Substitutions in a nanobody designed against RimP

The target is ribosome maturation factor RimP: MNPTQQHLADRVSGLTEEVIVGTDYFLVDVEVRGHKGTRVVEVYIDSEEEVGHDDLALISKEIGFLLDVEDVVDGSYKLELSSPGIKRPLTMPAQYRKNVGRTLRVRFESDGDEEIVVGDLTDADDEEIELELPSAERLQLPYTTITQARIELPW

The starting nanobody, numbered sequentially along its chain, is: QLQLQESGPGLVKPSETLSLTCTVSGGSVSADNVIWSWIRQPPGKGLEWIGHIDDNGNTDYNPSLENRVTISVDTSKNQFSLKLSSVTAADTAVYYCARLEFDYEEFGVTYYRGQGTLVTVSS

Structure prediction before any mutation:
Amino acid sequence: MNPTQQHLADRVSGLTEEVIVGTDYFLVDVEVRGHKGTRVVEVYIDSEEEVGHDDLALISKEIGFLLDVEDVVDGSYKLELSSPGIKRPLTMPAQYRKNVGRTLRVRFESDGDEEIVVGDLTDADDEEIELELPSAERLQLPYTTITQARIELPW
Amino acid sequence: QLQLQESGPGLVKPSETLSLTCTVSGGSVSADNVIWSWIRQPPGKGLEWIGHIDDNGNTDYNPSLENRVTISVDTSKNQFSLKLSSVTAADTAVYYCARLEFDYEEFGVTYYRGQGTLVTVSS
Repeated sequence: MNPTQQHLADRVSGLTEEVIVGTDYFLVDVEVRGHKGTRVVEVYIDSEEEVGHDDLALISKEIGFLLDVEDVVDGSYKLELSSPGIKRPLTMPAQYRKNVGRTLRVRFESDGDEEIVVGDLTDADDEEIELELPSAERLQLPYTTITQARIELPW
Repeated sequence: QLQLQESGPGLVKPSETLSLTCTVSGGSVSADNVIWSWIRQPPGKGLEWIGHIDDNGNTDYNPSLENRVTISVDTSKNQFSLKLSSVTAADTAVYYCARLEFDYEEFGVTYYRGQGTLVTVSS
């Protein structure tokens, strides 16, 4: 994203957090594309529970209202609100907690080197995850060391 | 590209009915899994949701306005409309139409909003 798009994304992120405070939802990402008069604002939220269409509709409406009040986006624009699909990387502790019991492919930094492991996610808290590797070794990875994590799919 | 355009009189006299139309282009007002909404912002105040109509024709209105509001769809003109009866100066606002669209394959929601039109209620 260019600096203007990044600034808008940051503004939308703050407003989204205000809308979802006190709910079971958490903000995963905000992306802005296009230019004045054709902006598309993409907001990704998720929940440790099931994501419902009625909830997304209400949250989208409230985000749209705040964007209007704050005059964030000039002219006509499109707001897309969705939850991440199984193929998007995990980025939030709650996403890891939601996927305990699944096999992950995790890229992380160790001693200045980047490593990739595939293992079963056995635990996740607010600071780190625990993987069980095929060797039966248990590996604890702080989120601060993880550069990418995604669900390992058989296809 | 789907676009929404509000139209109607910019000036309405007190006690009369405010009537606005939202013209939909680049898409259909008859689309499945959509909600069509009207929203307004009085000068210097926050936004107020007026109400909506879904793709089955079910309406839901802001309780503070529900006795005065009618939202309807005209499929032949690809439009939906707002009628607000018995207006007063408090109904002066920028009025927006909006579309909320559900993408059941991606489990997503898309929100479109028009540019808005100012309606002044004055003698």

All structures and binding effects described here are computed predictions, not experimental findings.

Trial 1. The variant with Y104→F and G108→T, both in CDR3, is predicted to bind much more tightly than the starting design. The start has no reliable placement on the target, whereas now F104 rests against target H53 and makes a backbone hydrogen bond to it, and T108 lies against target strand residues E80 and S82. Threonine suits a strand better than glycine and may steady the loop, but neither substitution is tested alone. The variant becomes the reference, the design on which new substitutions are made.

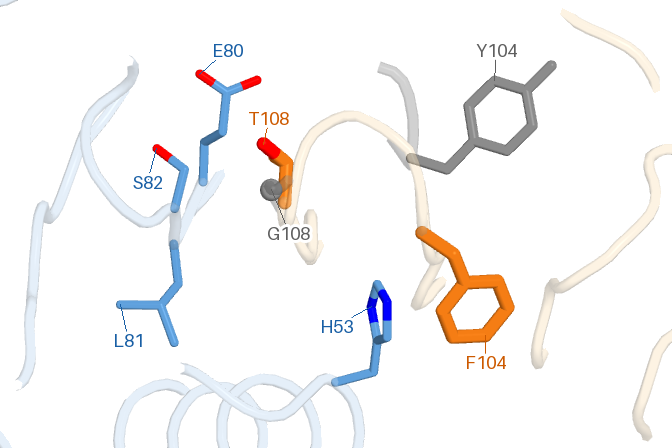
Y104→F and G108→T, with old side chains in gray, new ones in orange, and target H53, E80, L81 and S82 in blue. Dashes in these pictures mark polar contacts in a single prediction; the discussion ignores those that don't recur across predictions.

Trial 2. With F104→W and V109→F in CDR3, predicted binding comes out much weaker than for the reference. W104 still touches target H53 but lacks the hydrogen bond. F109 keeps valine's backbone pairing with target L81, while its helix contacts shift from target L56, A57 and S60 to A57, S60 and K61. Binder F102 also loses target A57, suggesting that the larger rings fit poorly along this helix.

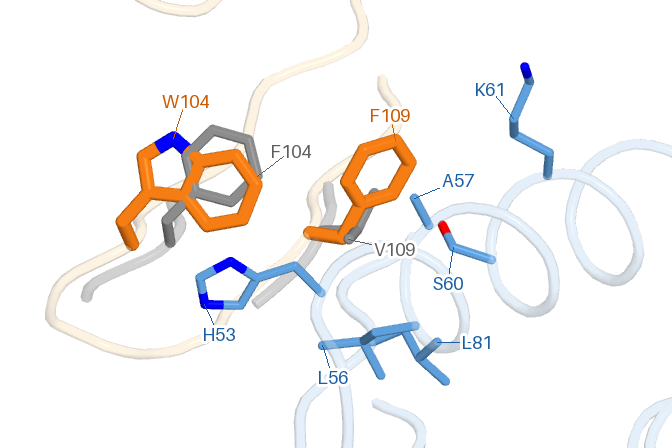
F104→W and V109→F with target H53, L56, A57, S60, K61 and L81.

Trial 3. In terms of predicted binding, T110→D with Y112→W in CDR3 is a large step backward from the reference. Both original residues lie against target K78, and the variant cannot be placed reliably. Aspartate might seem a natural partner for lysine, but it favors strands less than threonine does. That, or tryptophan's bulk, may be responsible.

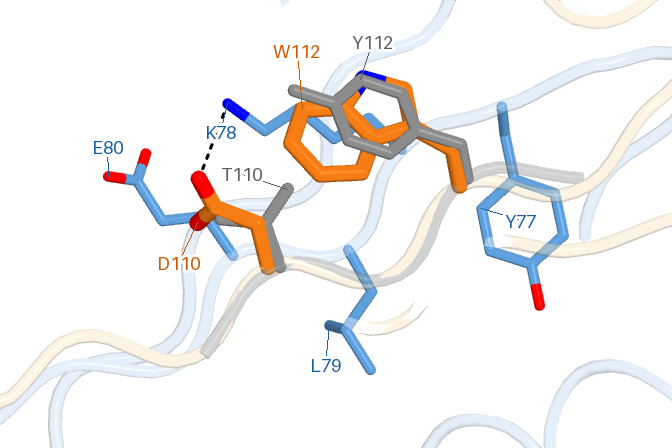
T110→D and Y112→W with target Y77, K78, L79 and E80.

Trial 4. Introducing F102→Y and V109→M into CDR3 greatly decreases predicted affinity. F102 touches target A57, whereas Y102 finds no lasting contact. M109 retains valine's partners, but neighboring T108 loses target E80. The added hydroxyl may suit the small nonpolar alanine poorly, or flexible methionine may support the strand less well.

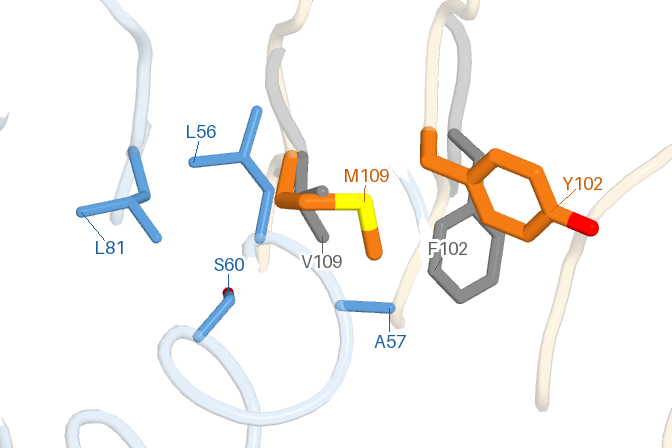
F102→Y and V109→M with target L56, A57, S60 and L81.

Trial 5. The variant with F107→L and V109→W in CDR3 is predicted to bind much less tightly than the reference. F107 covers target V51, H53 and L56 and pairs its backbone with target S83, while V109 pairs with target L81. With both replaced, no dependable binding arrangement emerges. Tryptophan is plausibly too large for valine's place against the helix, and leucine offers less surface than a ring.

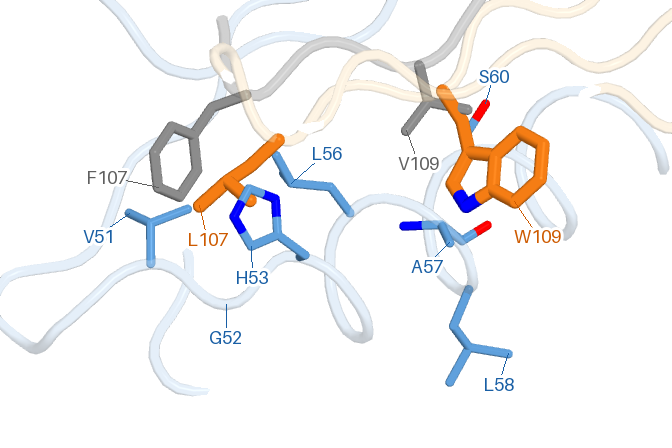
F107→L and V109→W, overlaid on the reference pose, with target V51, G52, H53, L56, A57, L58 and S60.

Trial 6. With F104→Y and F107→I, computed binding comes out weaker than for the reference. Y104 stays against target H53 without the backbone hydrogen bond. I107 keeps target H53 and L56 but loses V51 and the backbone pairing with S83, perhaps because a shorter, branched side chain cannot span this patch.

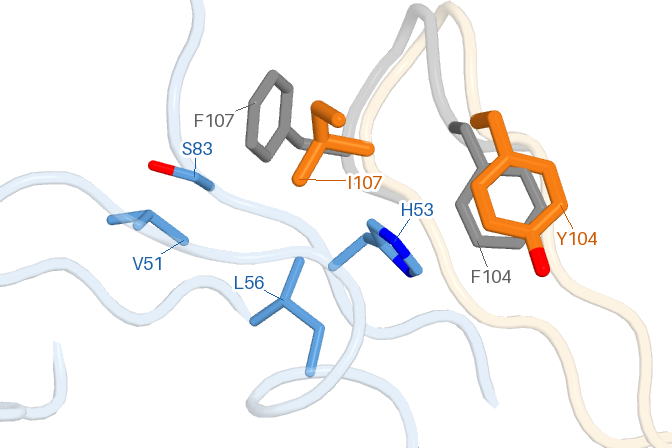
F104→Y and F107→I with target V51, H53, L56 and S83.

Trial 7. For predicted binding, W36→N in CDR1 with T108→D in CDR3 is a large setback relative to the reference. Neither residue at binder position 36 holds a target contact. Where threonine lies against target E80 and S82, D108 brings a negative charge close to that of E80, and binder F107 loses target V51. Repulsion is a likely contributor.

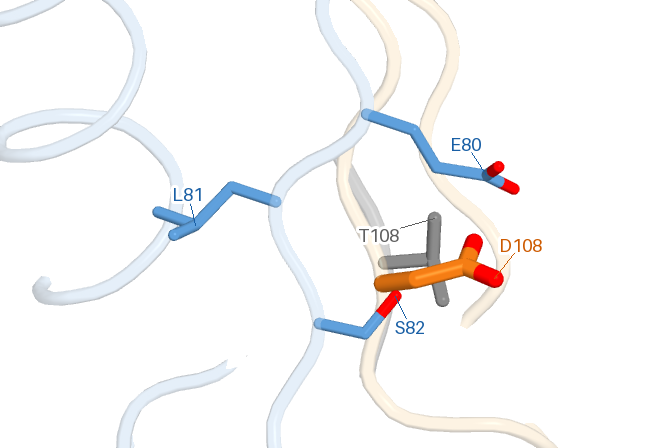
T108→D with target E80, L81 and S82.

Trial 8. Introducing F107→G and T108→S sharply lowers the binder's predicted affinity. G107 only grazes the target, giving up the ring's packing on target V51, H53 and L56 and the backbone bond to S83. S108, lacking threonine's methyl group, keeps target S82 but not E80. Both substitutions remove contact surface and probably loosen the loop.

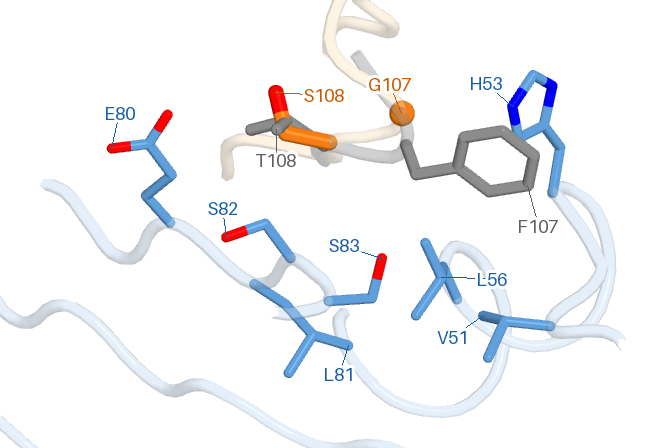
F107→G and T108→S with target V51, H53, L56, E80, L81, S82 and S83.

Trial 9. The variant with N58→R in CDR2 and F107→Y in CDR3 is predicted to bind more tightly than the reference. Y107 reproduces phenylalanine's contacts with target V51, H53, L56 and S83, and binder position 58 has no persistent target contact before or after. The contacts therefore do not explain the gain. Both substitutions are carried into the new reference.

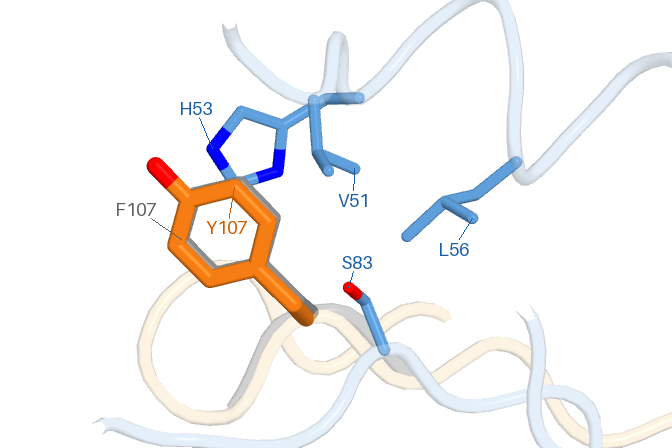
F107→Y with target V51, H53, L56 and S83.

Trial 10. With T108→R and Y111→W in CDR3, modelled binding comes out much weaker than for the reference. R108 still touches target E80 and S82 but gains no salt bridge. Y111 lies against target G64, D68, Y77 and L79 and hydrogen-bonds to D68, whereas W111 keeps only Y77 and L79, including the backbone pairing with L79. Binder L100 also loses target K61. Tyrosine appears better shaped to bridge the target's strand and helix.

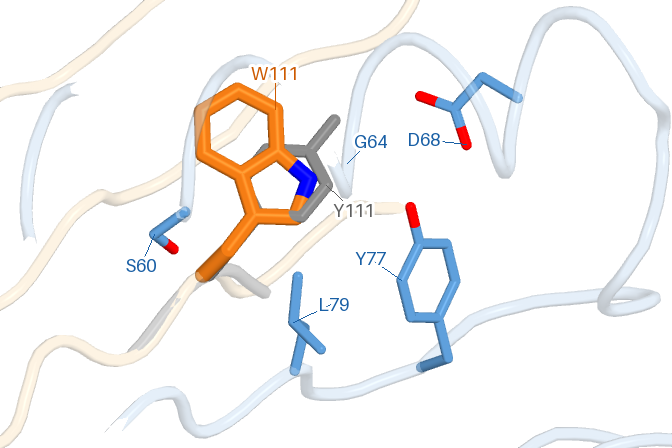
Y111→W with target S60, G64, D68, Y77 and L79.

Trial 11. In predicted binding, T108→S with Y112→S falls far behind the reference. S108 again loses target E80, and S112 merely brushes target Y77 and K78, where tyrosine rests against K78. Serine is probably too small to cover the long glutamate and lysine side chains on this strand.

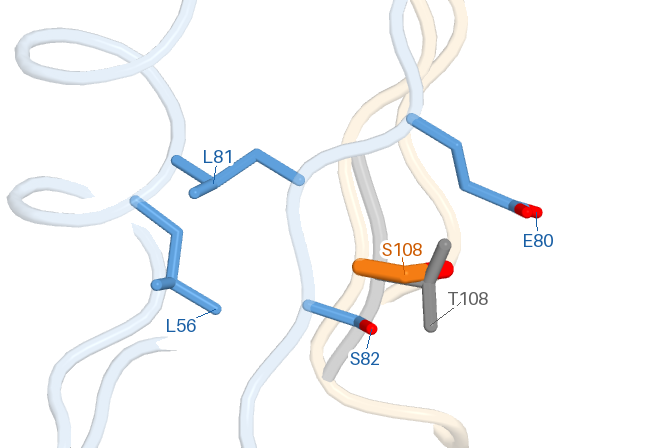
T108→S with target L56, E80, L81 and S82.

Trial 12. Introducing F104→L and Y112→M greatly reduces expected affinity. In the reference, these rings lie against target H53 and K78, respectively, and the variant has no trustworthy placement. Hydrophobic character alone may not replace a flat ring at one or both positions.

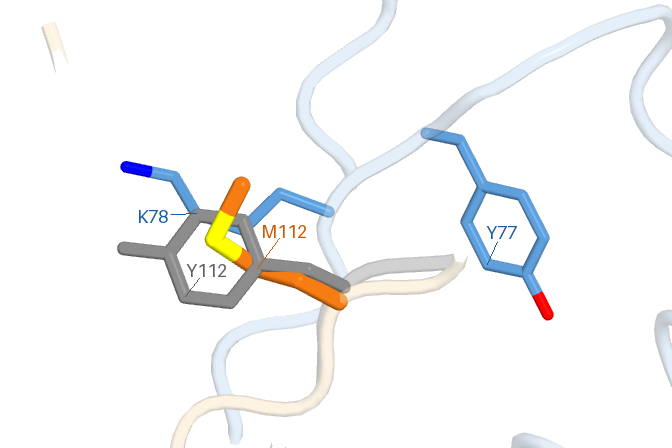
Y112→M with target Y77 and K78.

Trial 13. The variant with Y107→G and Y111→R is predicted to bind far less tightly than the reference. The binder sits differently: G107 loses tyrosine's packing and pairs with target L81 instead of S83, while R111 pairs with target Y77 instead of L79. R111 gains salt bridges to target D68 and D71 and hydrogen bonds to V73, G75 and S76. These polar contacts apparently cannot offset the lost rings and shifted strand pairing.

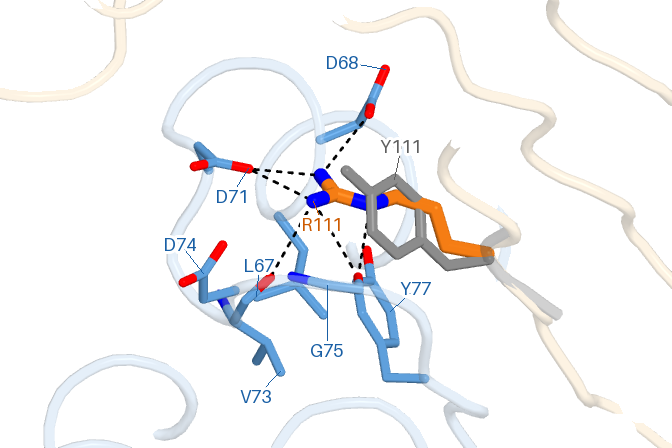
Y111→R, with the reference overlaid on the new pose, beside target L67, D68, D71, V73, D74, G75 and Y77.

Trial 14. With W36→N and Y107→F, predicted binding comes out about equal to that of the reference, which is retained. F107 makes the same contacts as tyrosine, and binder position 36 again has no steady partner on the target. Unless the two effects cancel, neither the hydroxyl at 107 nor the tryptophan at 36 matters much.

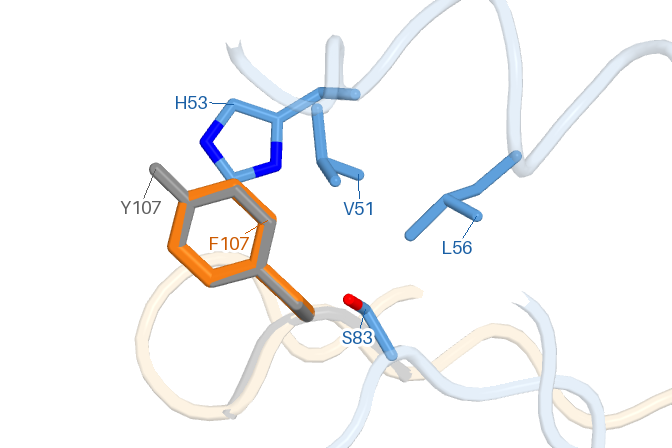
Y107→F with target V51, H53, L56 and S83.

Trial 15. In terms of computed binding, Y107→L with T108→H is a large step down from the reference. L107 touches target V51, L56 and S83 and keeps the backbone bond, but loses H53. H108 retains target E80 and S82, while binder L100 loses target K61, as it does in trial 10. The missing ring at 107 or the added bulk at 108 could account for the decline.

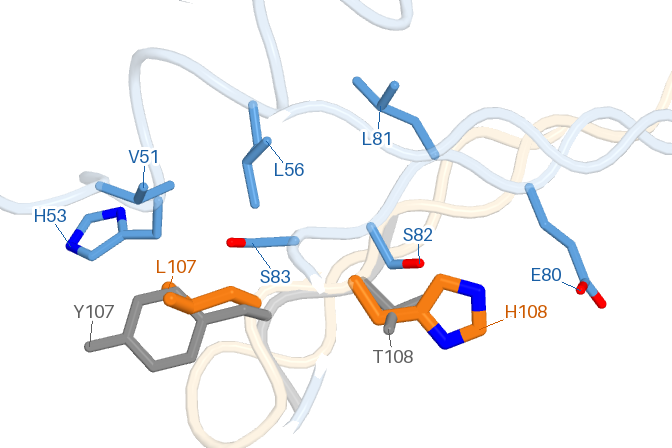
Y107→L and T108→H with target V51, H53, L56, E80, L81, S82 and S83.

Trial 16. Introducing W36→N in CDR1 and L100→F in CDR3 increases predicted affinity over the reference. L100 touches only target K61, whereas F100 covers both S60 and K61, although binder V109 loses target A57. N36 makes no lasting target contact. Broader coverage of the helix is a plausible explanation, but L100→F is not tested alone. Both substitutions are kept.

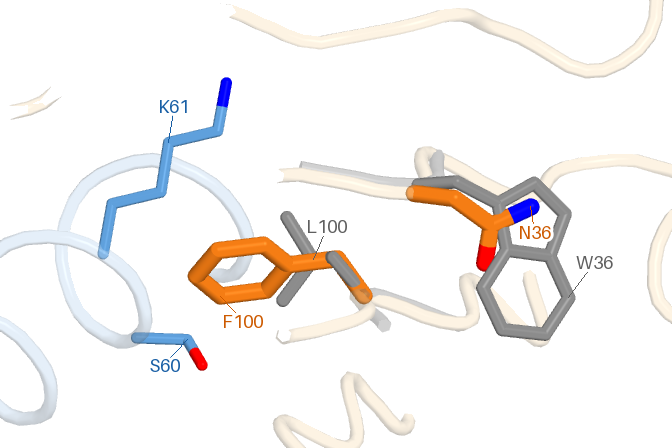
L100→F and W36→N with target S60 and K61.

The best design overall comes from trial 16 and is predicted to bind much more tightly than the start. It carries W36→N, N58→R, L100→F, Y104→F, F107→Y and G108→T: QLQLQESGPGLVKPSETLSLTCTVSGGSVSADNVINSWIRQPPGKGLEWIGHIDDNGRTDYNPSLENRVTISVDTSKNQFSLKLSSVTAADTAVYYCARFEFDFEEYTVTYYRGQGTLVTVSS

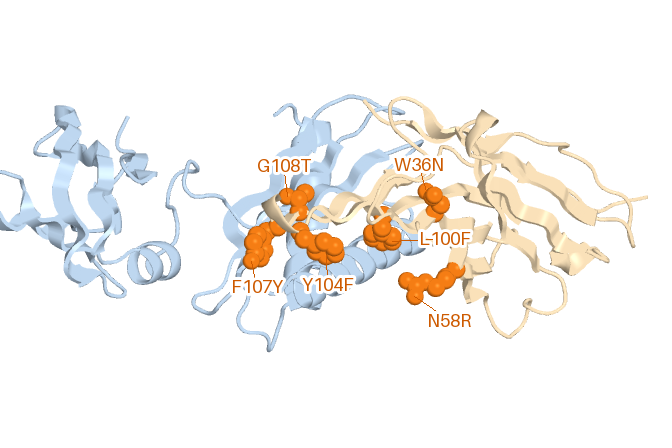
The final complex, with the target in pale blue, the binder in pale orange and side chains that differ from the start as orange spheres.

The predictions favor a binder that lays a strand alongside the target's, with the backbones of binder Y107, V109, Y111 and framework R113 pairing with target S83, L81, L79 and Y77, respectively. Against the target's helical surface, they favor phenylalanine at binder positions 100, 102 and 104, tyrosine or phenylalanine at 107, compact valine at 109, and tyrosine at 111 to reach target D68. Against the target strand, they favor threonine at binder positions 108 and 110 and tyrosine at 112. Two framework residues, never varied, complete the modelled interface: R113 forms a salt bridge with target D68, and L47 rests against target F65, D68 and V69.

Because the substitutions come in pairs, these individual preferences remain inferences. The predictions disfavor binders with non-aromatic residues at 104, 107 or 112, larger side chains at 104, 108 or 109, serine at 108, aspartate at 108 or 110, or tryptophan or arginine at 111.